How does a small protein grip a surface that mixes greasy side chains, charged arginines and the exposed backbone of a beta strand? Each calls for a different chemical partner, and one fold has to supply them all. That is the problem posed by this site on ferrous iron transport protein A, from the Terrabacteria group.

The target sequence: MSGPATAQGDFRLSDLRSGETGVVLRLEVDGDQRRRLMDLGLIPGTEVTAELVSPLGDPVAYRVRGSLIALRRDQARLIVIRREADREDEE

The starting design, an 83-residue minibinder: MTFEEFVKYKKAPVWLLAEIEKKEDAEEEIKEYIKILEENGFSKEELLNYLEKLDSNIKAASGENGFYIDSKEEFIELIKKVQ

Co-folded model of the target and the binder:
Amino acid sequence: MSGPATAQGDFRLSDLRSGETGVVLRLEVDGDQRRRLMDLGLIPGTEVTAELVSPLGDPVAYRVRGSLIALRRDQARLIVIRREADREDEE
Amino acid sequence: MTFEEFVKYKKAPVWLLAEIEKKEDAEEEIKEYIKILEENGFSKEELLNYLEKLDSNIKAASGENGFYIDSKEEFIELIKKVQ
């Protein structure tokens, strides 16, 4: 079990590296900001890929189905995900 | 470097949307982005053509009642207003 964070759901969307995919588990934010993120398509069960990472790592454009959604790191860190690639390797 | 490669790796227009806090800031932010494109040998027209051909929709929401884009066509219209 040497892989980092392979067995927990406290990865954040902001932790995805370029090209990595995760699945949204929950949003740790309330009120209007929560509603706005969900309106963008960031809802539990949705697959999200870090497609266009800016040179400084912030902001990042995430692919959610057919949309590119730009988020700052402050926003992306509020979204808890499960990384897909790490879980396939555990067996 | 092609325009597509430049925007993918260096300065994607979708990243700009994450930096716009309020609707009234959009014109200035887009103007600055276009200047960066021109400094790198690209044009506003290449940006518009790229967005028109993009298969992906583009969405962004920032601030309170501030900046929100629900389609790439809305983004295209904002870019066209910057003259």

Every structure and outcome here comes from a computer prediction, with nothing measured in the lab. Each trial mutates the current lead, the best binder so far.

Problem: Asp70, in a binder loop, has no lasting contact with the target. What comes of mutating aspartate 70 to asparagine?

Solution: Predicted affinity is essentially unchanged, and the starting design stays. Asn70 makes no stable contact either, so the lost charge seems to matter little in this pose.

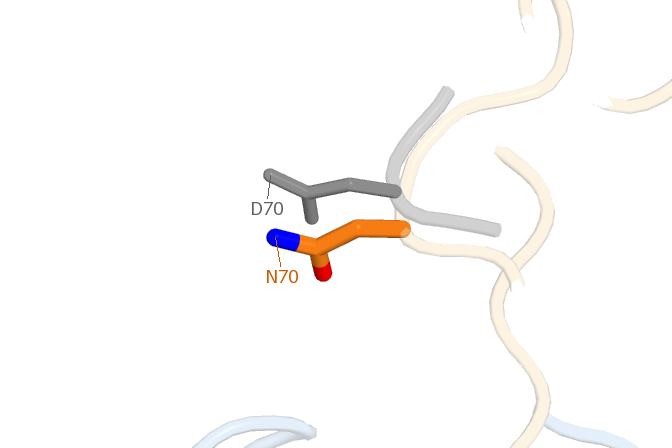
Aspartate 70 to asparagine, with the old side chain gray and the new one orange; target residues, blue in other close-ups, are too distant to appear. Each close-up shows one of several predicted models, with close polar atoms joined by dashes; the text counts only contacts that most of the models share.

Problem: Loop residues Asn57 and Lys59 both pair their backbones with the target's Leu68 and rest against its Ser67. Asn57 also bonds to the target's Gly66, while Lys59 touches its Leu40. What about asparagine 57 to serine with lysine 59 to phenylalanine?

Solution: The pair is expected to hurt and is dropped. No reliable binding pose emerges, so contacts cannot tell us why.

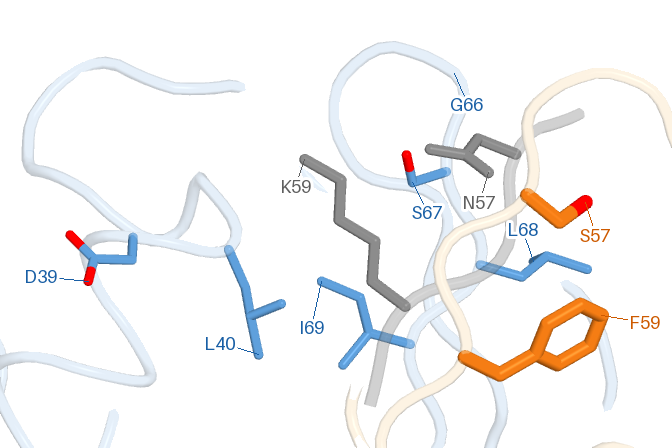
Asparagine 57 to serine and lysine 59 to phenylalanine, near target Leu40, Ser67 and Leu68.

Problem: Val14, in the binder's second helix, touches the target's Ala61. The binder's own Ala61, in a loop, meets target Leu40 and Gln75. How do valine 14 to leucine and alanine 61 to glycine fare?

Solution: They are expected to reduce affinity, and the pose becomes uncertain. Extra bulk or a looser loop could be responsible, and neither mutation is kept.

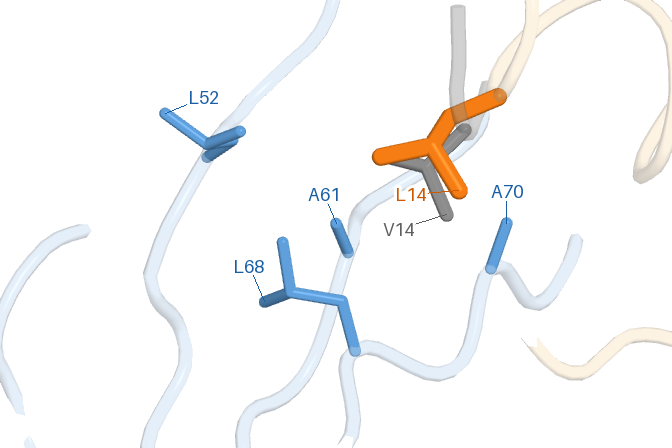
Valine 14 to leucine, near target Leu52, Ala61, Leu68 and Ala70.

Problem: The binder's loop residue Ala60 only grazes target Leu40. What follows from alanine 60 to serine?

Solution: The modelled interface improves greatly, making this the current lead. Ser60 hydrogen-bonds through its backbone to target Arg36. Binder Lys59 now meets target Ile69, binder Ser62 bonds to target Gln75, and binder Tyr68 leans on Arg36, although the binder's Ala18 and Ala61 lose some packing. Since serine's new bond does not use its hydroxyl, the benefit probably comes from resettling the loop.

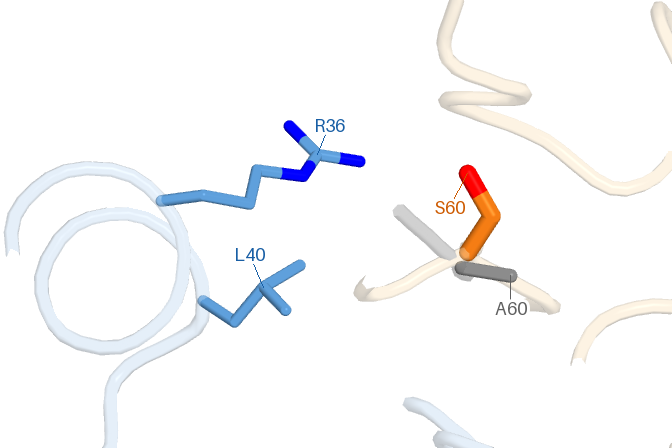
Alanine 60 to serine, near target Arg36 and Leu40.

Problem: Lys59 now lies against target Leu40, Ser67 and Ile69, and Ser60 bonds to target Arg36. What happens with lysine 59 to leucine and serine 60 to proline?

Solution: Predicted affinity falls sharply, so the current lead stands. Pro60 keeps the Arg36 bond and Leu59 adds backbone pairing with target Ala70, but the binder loses hydrogen bonds to target Leu52 and Gly66. The loop may have shifted, gaining at one end and paying at the other.

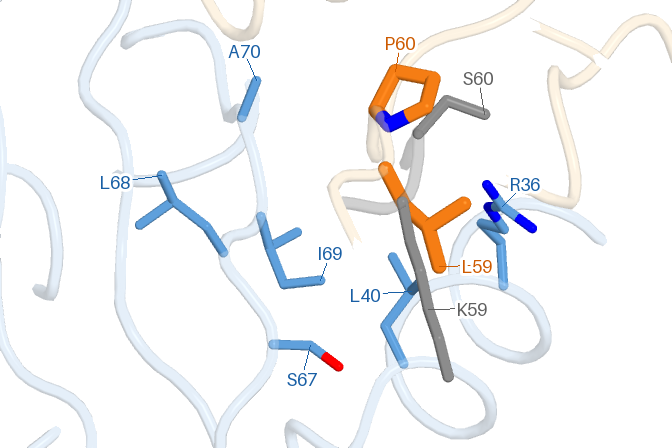
Lysine 59 to leucine and serine 60 to proline, near target Arg36, Leu40 and Ala70.

Problem: In the current lead, Asp70 forms a salt bridge with target Arg36, while Lys81, in the binder's fifth helix, has no regular target partner. What do aspartate 70 to asparagine and lysine 81 to glutamate do?

Solution: Together they are expected to enhance affinity, and both carry forward. Asn70 holds Arg36 with a hydrogen bond, and binder Ala18 regains contact with target Ala70. Asparagine made no difference earlier, so either its new surroundings matter or Glu81 contributes without a direct contact.

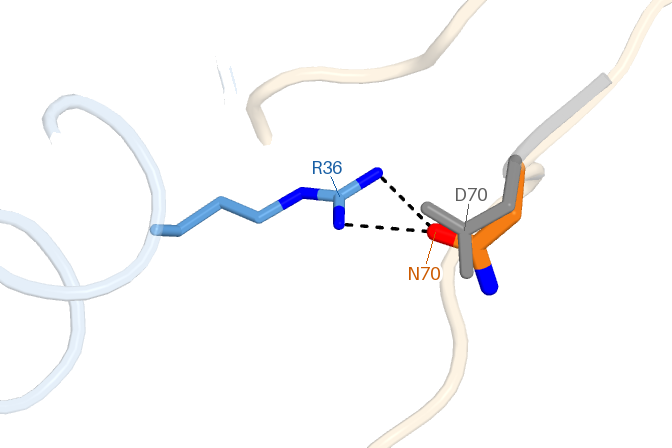
Aspartate 70 to asparagine, beside target Arg36.

Problem: Lys35, in the binder's third helix, lies outside the interface. What is the effect of lysine 35 to glutamate?

Solution: Modelled affinity holds about level, and the mutation is left behind. Glu35 also finds no target partner, which may be why the charge reversal is tolerated.

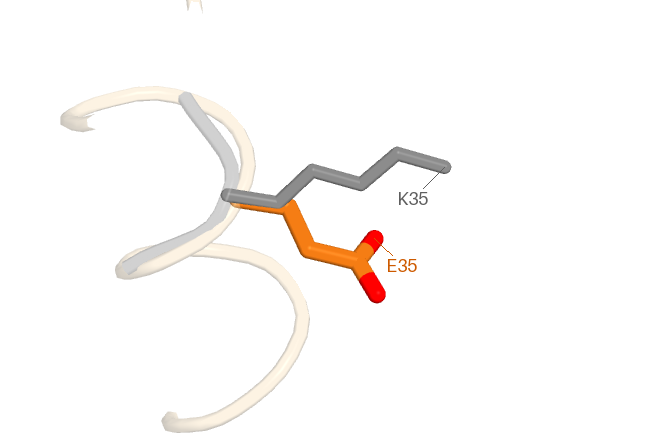
Lysine 35 to glutamate, with no target residue near enough to draw.

Problem: In the binder's loops, Ala12 brushes target Leu52, and Asn57 pairs with the backbones of target Gly66 and Leu68. What about alanine 12 to serine plus asparagine 57 to isoleucine?

Solution: The modelled interface deteriorates badly, and both are discarded. The mutated positions keep their contacts, but binder Lys59 slips off target Ser67 and Ile69. Branched isoleucine may disfavor a loop shape that asparagine adopts easily, though Ser12 could share the blame.

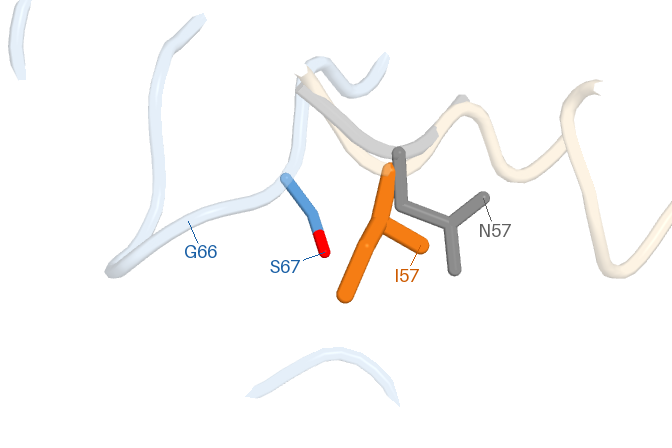
Asparagine 57 to isoleucine, near target Gly66 and Ser67.

Problem: Loop residue Ile58 lightly touches target Leu68, and Asn70 bonds to target Arg36. How does the binder respond to isoleucine 58 to arginine and asparagine 70 to leucine?

Solution: A large loss of affinity is predicted, with no trustworthy pose, so the pair is rejected. Leucine's side chain cannot hydrogen-bond, and arginine puts charge in a formerly nonpolar spot. Either could be costly.

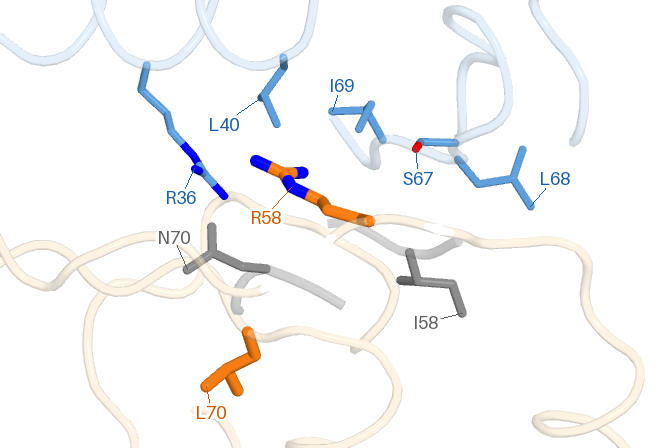
Isoleucine 58 to arginine and asparagine 70 to leucine, overlaid on the current lead's pose near target Arg36 and Leu68.

Problem: Glu29, in the binder's third helix, makes no persistent target contact. What does glutamate 29 to lysine do?

Solution: It is expected to hurt, and Glu29 stays. Lys29 does not engage the target either, so the contacts leave this result unexplained.

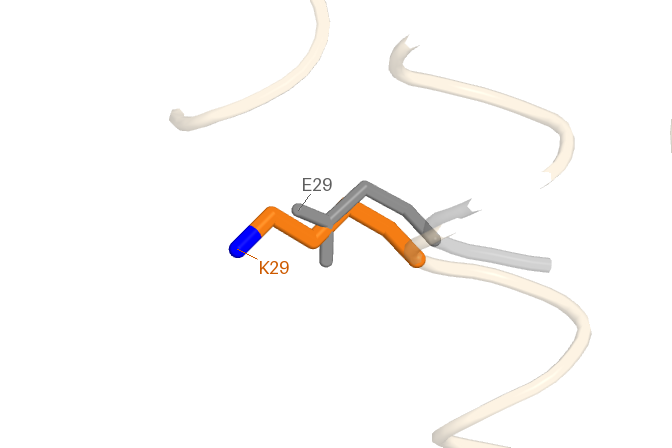
Glutamate 29 to lysine, with no target residue in drawing range.

Problem: Binder Ile58 skims target Leu68, while binder Ala61 sits loosely among target residues including Arg36, Leu37, Leu40 and Ile69. What comes of isoleucine 58 to tyrosine and alanine 61 to lysine?

Solution: They are expected to reduce affinity severely and are set aside. The binder cannot be placed with confidence. A long, charged lysine may not fit alanine's largely nonpolar niche, but its effect cannot be separated from the tyrosine's.

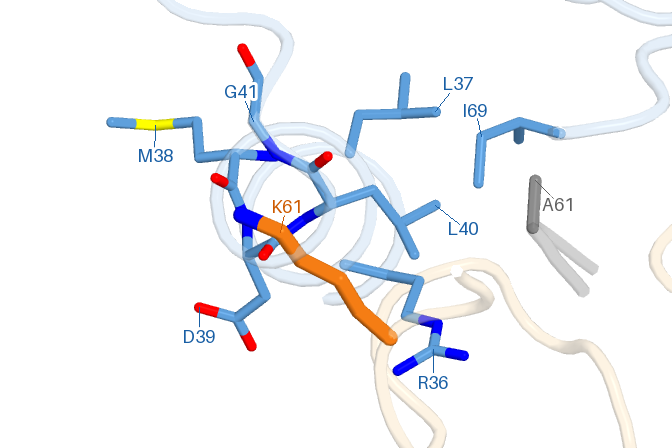
Alanine 61 to lysine, overlaid on the current lead's pose near target Leu37, Leu40 and Ile69.

Problem: Trp15, in the binder's second helix, hydrogen-bonds to the backbone of target Leu52 and covers target Leu52 through Pro55, plus Pro59. The binder's loop residue Asp55 has no settled target contact. What about tryptophan 15 to methionine with aspartate 55 to lysine?

Solution: This combination is expected to help and becomes the current lead. Met15 gives up the hydrogen bond and nestles against target Leu52, Pro59, Val60 and Ala61, while binder Val14 leaves that alanine. Flexible methionine may follow this greasy patch better than a rigid ring. Lys55 has no fixed partner, but its charge could also contribute.

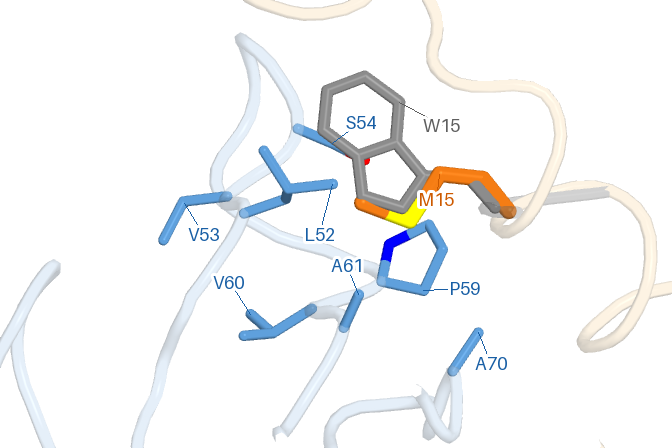
Tryptophan 15 to methionine, near target Leu52, Pro59, Val60 and Ala61.

Problem: Met15 occupies that patch, and the binder's loop residue Tyr68 rests on target Arg36. How do methionine 15 to tyrosine and tyrosine 68 to phenylalanine compare?

Solution: The modelled interface deteriorates, so neither is adopted. Tyr15 bonds to the backbones of target Leu52, Val53 and Ser54 but misses target Ala61, while Phe68 still meets Arg36. The extra hydrogen bonds may not repay the lost nonpolar fit, or the hydroxyl of Tyr68 may matter.

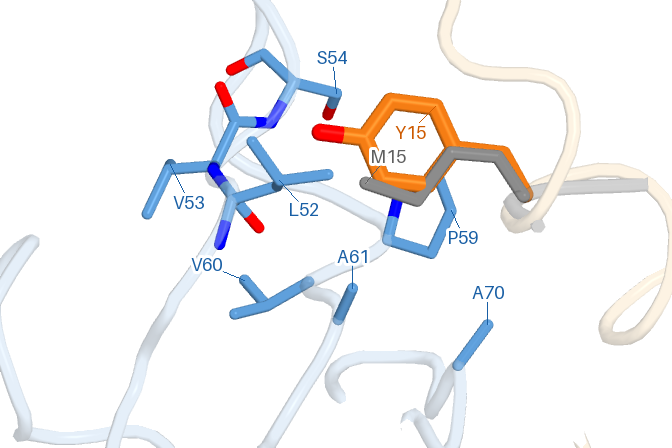
Methionine 15 to tyrosine, near target Leu52, Val53 and Ser54.

Problem: The binder's loop residue Ser56 touches target Leu68, and its Phe75, in the fifth helix, is off the interface. What follows from serine 56 to valine and phenylalanine 75 to leucine?

Solution: Predicted affinity drops, and the current lead remains. Val56 reaches target Arg63 and Ser67 as well as Leu68, but binder Asn57 loses its packing against Ser67. Valine may displace its neighbor, or the smaller Leu75 may support the fold less well.

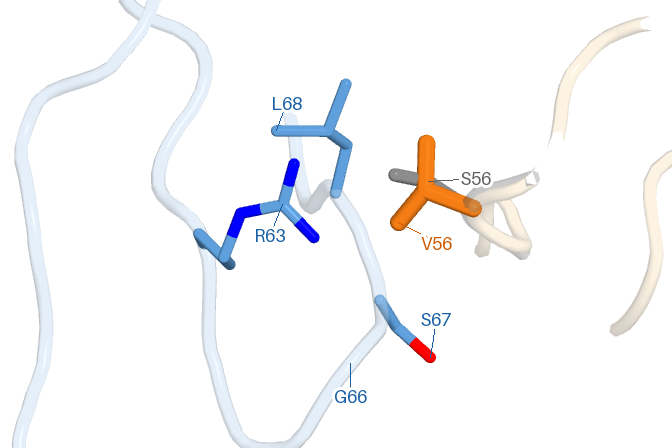
Serine 56 to valine, near target Arg63, Ser67 and Leu68.

Problem: Met15 contacts target Leu52, Pro59, Val60 and Ala61. What happens with methionine 15 to glycine alone?

Solution: It is expected to hurt greatly, and methionine is retained. Gly15 only grazes target Pro59 and Ala70. Removing the side chain probably leaves the greasy patch uncovered, and glycine may also loosen the helix.

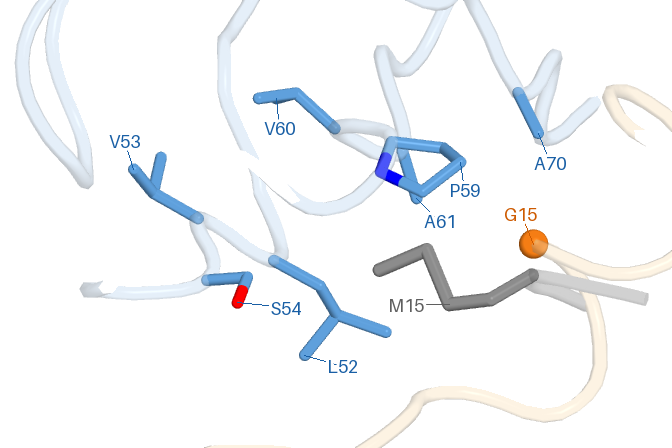
Methionine 15 to glycine, near target Leu52, Pro59 and Ala70.

Problem: Lys59 lies along target Leu40, Ser67 and Ile69, while the binder's own Ile69, in a loop, bonds through its backbone to target Arg36. What do lysine 59 to serine and isoleucine 69 to glutamate do?

Solution: They are expected to reduce affinity and go no further. Ser59 adds backbone pairing with target Ala70 but packs only against Leu40, and Glu69 lets go of Arg36. Binder Asn57 also loses target Gly66 and Ser67. These losses seem to outweigh new bonds elsewhere in the loop.

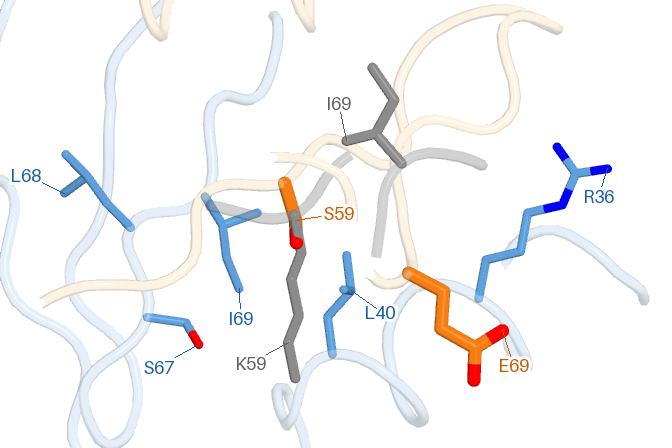
Lysine 59 to serine and isoleucine 69 to glutamate, near target Arg36, Leu40 and Leu68.

Problem: Ser56 rests on target Leu68, whose backbone pairs with binder Lys59. What about serine 56 to glycine together with lysine 59 to serine?

Solution: The modelled interface worsens, leaving the current lead in place. Ser59 keeps the backbone pairing but none of lysine's packing, and Gly56 merely brushes target Arg63 and Gly66. Binder Lys55 gains a backbone bond to Arg63, yet the smaller residues probably bury too little surface.

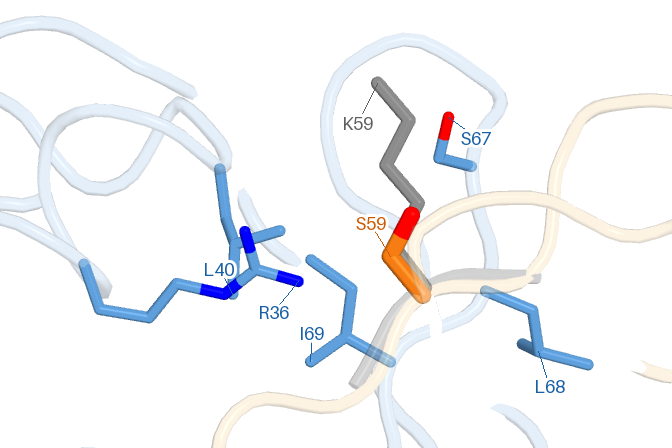
Lysine 59 to serine, near target Leu40, Ser67 and Ile69.

Problem: Lys10, in the binder's first helix, just reaches target Pro55, and Lys59 spans target Leu40, Ser67 and Ile69. How do lysine 10 to arginine and lysine 59 to histidine fare?

Solution: Expected affinity falls steeply, and neither is kept. Arg10 remains peripheral. His59 retains target Leu40 and the Leu68 pairing but loses Ser67 and Ile69, and binder Asn57 also comes off Ser67. That suggests, without proving it, that a short ring is a poor substitute for lysine's long, flexible chain.

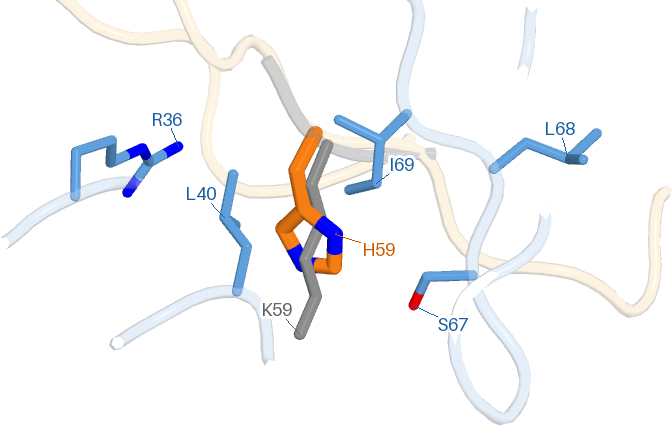
Lysine 59 to histidine, near target Leu40, Ser67 and Ile69.

The best design overall carries tryptophan 15 to methionine, aspartate 55 to lysine, alanine 60 to serine, aspartate 70 to asparagine and lysine 81 to glutamate. Its interface is modelled with confidence, and its predicted binding is far better than the starting design's.

The final sequence: MTFEEFVKYKKAPVMLLAEIEKKEDAEEEIKEYIKILEENGFSKEELLNYLEKLKSNIKSASGENGFYINSKEEFIELIKEVQ

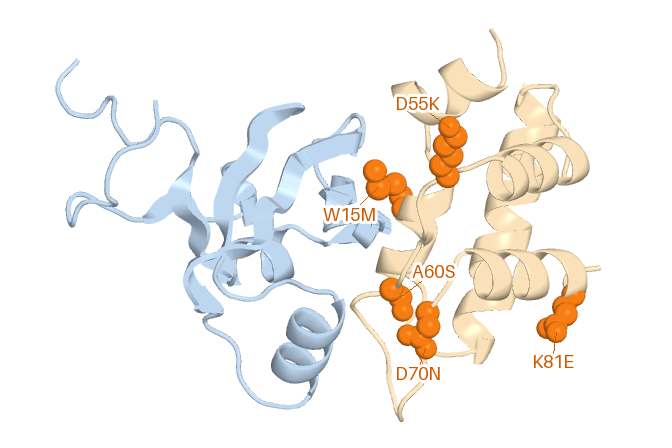
The final complex, with the target pale blue, the binder pale orange and the mutated side chains as orange spheres.

The predictions favor a binder that holds this target in three places. The first is the nonpolar patch around target Leu52, Pro59, Val60 and Ala61. Designs with flexible methionine at binder position 15 fare best here, with Val14 and Ala18 packing nearby. Aromatic rings offer more hydrogen bonds without an evident advantage, and glycine is very costly.

The second is the target's strand edge at Gly66 through Ile69, where binder Asn57 and Lys59 pair backbone to backbone and Ser56 adds packing. Lysine seems valuable for its reach across target Leu40, Ser67 and Ile69. Every variant replacing it is expected to bind more weakly, although each carries a second mutation.

The third is target Arg36 and Gln75. Serine at binder position 60 gives the only gain traced to a single mutation. Its backbone, together with the binder's Tyr68, Ile69 and polar Asn70, engages the arginine, while binder Ser62 bonds to the glutamine.

The predictions argue against proline at binder position 60, branched side chains at 56 and 57, and large polar ones at 58 and 61, though all of these cautions come from paired mutations. Above all, they favor preserving the loop's shape and packing, even when a mutation offers a new hydrogen bond in exchange.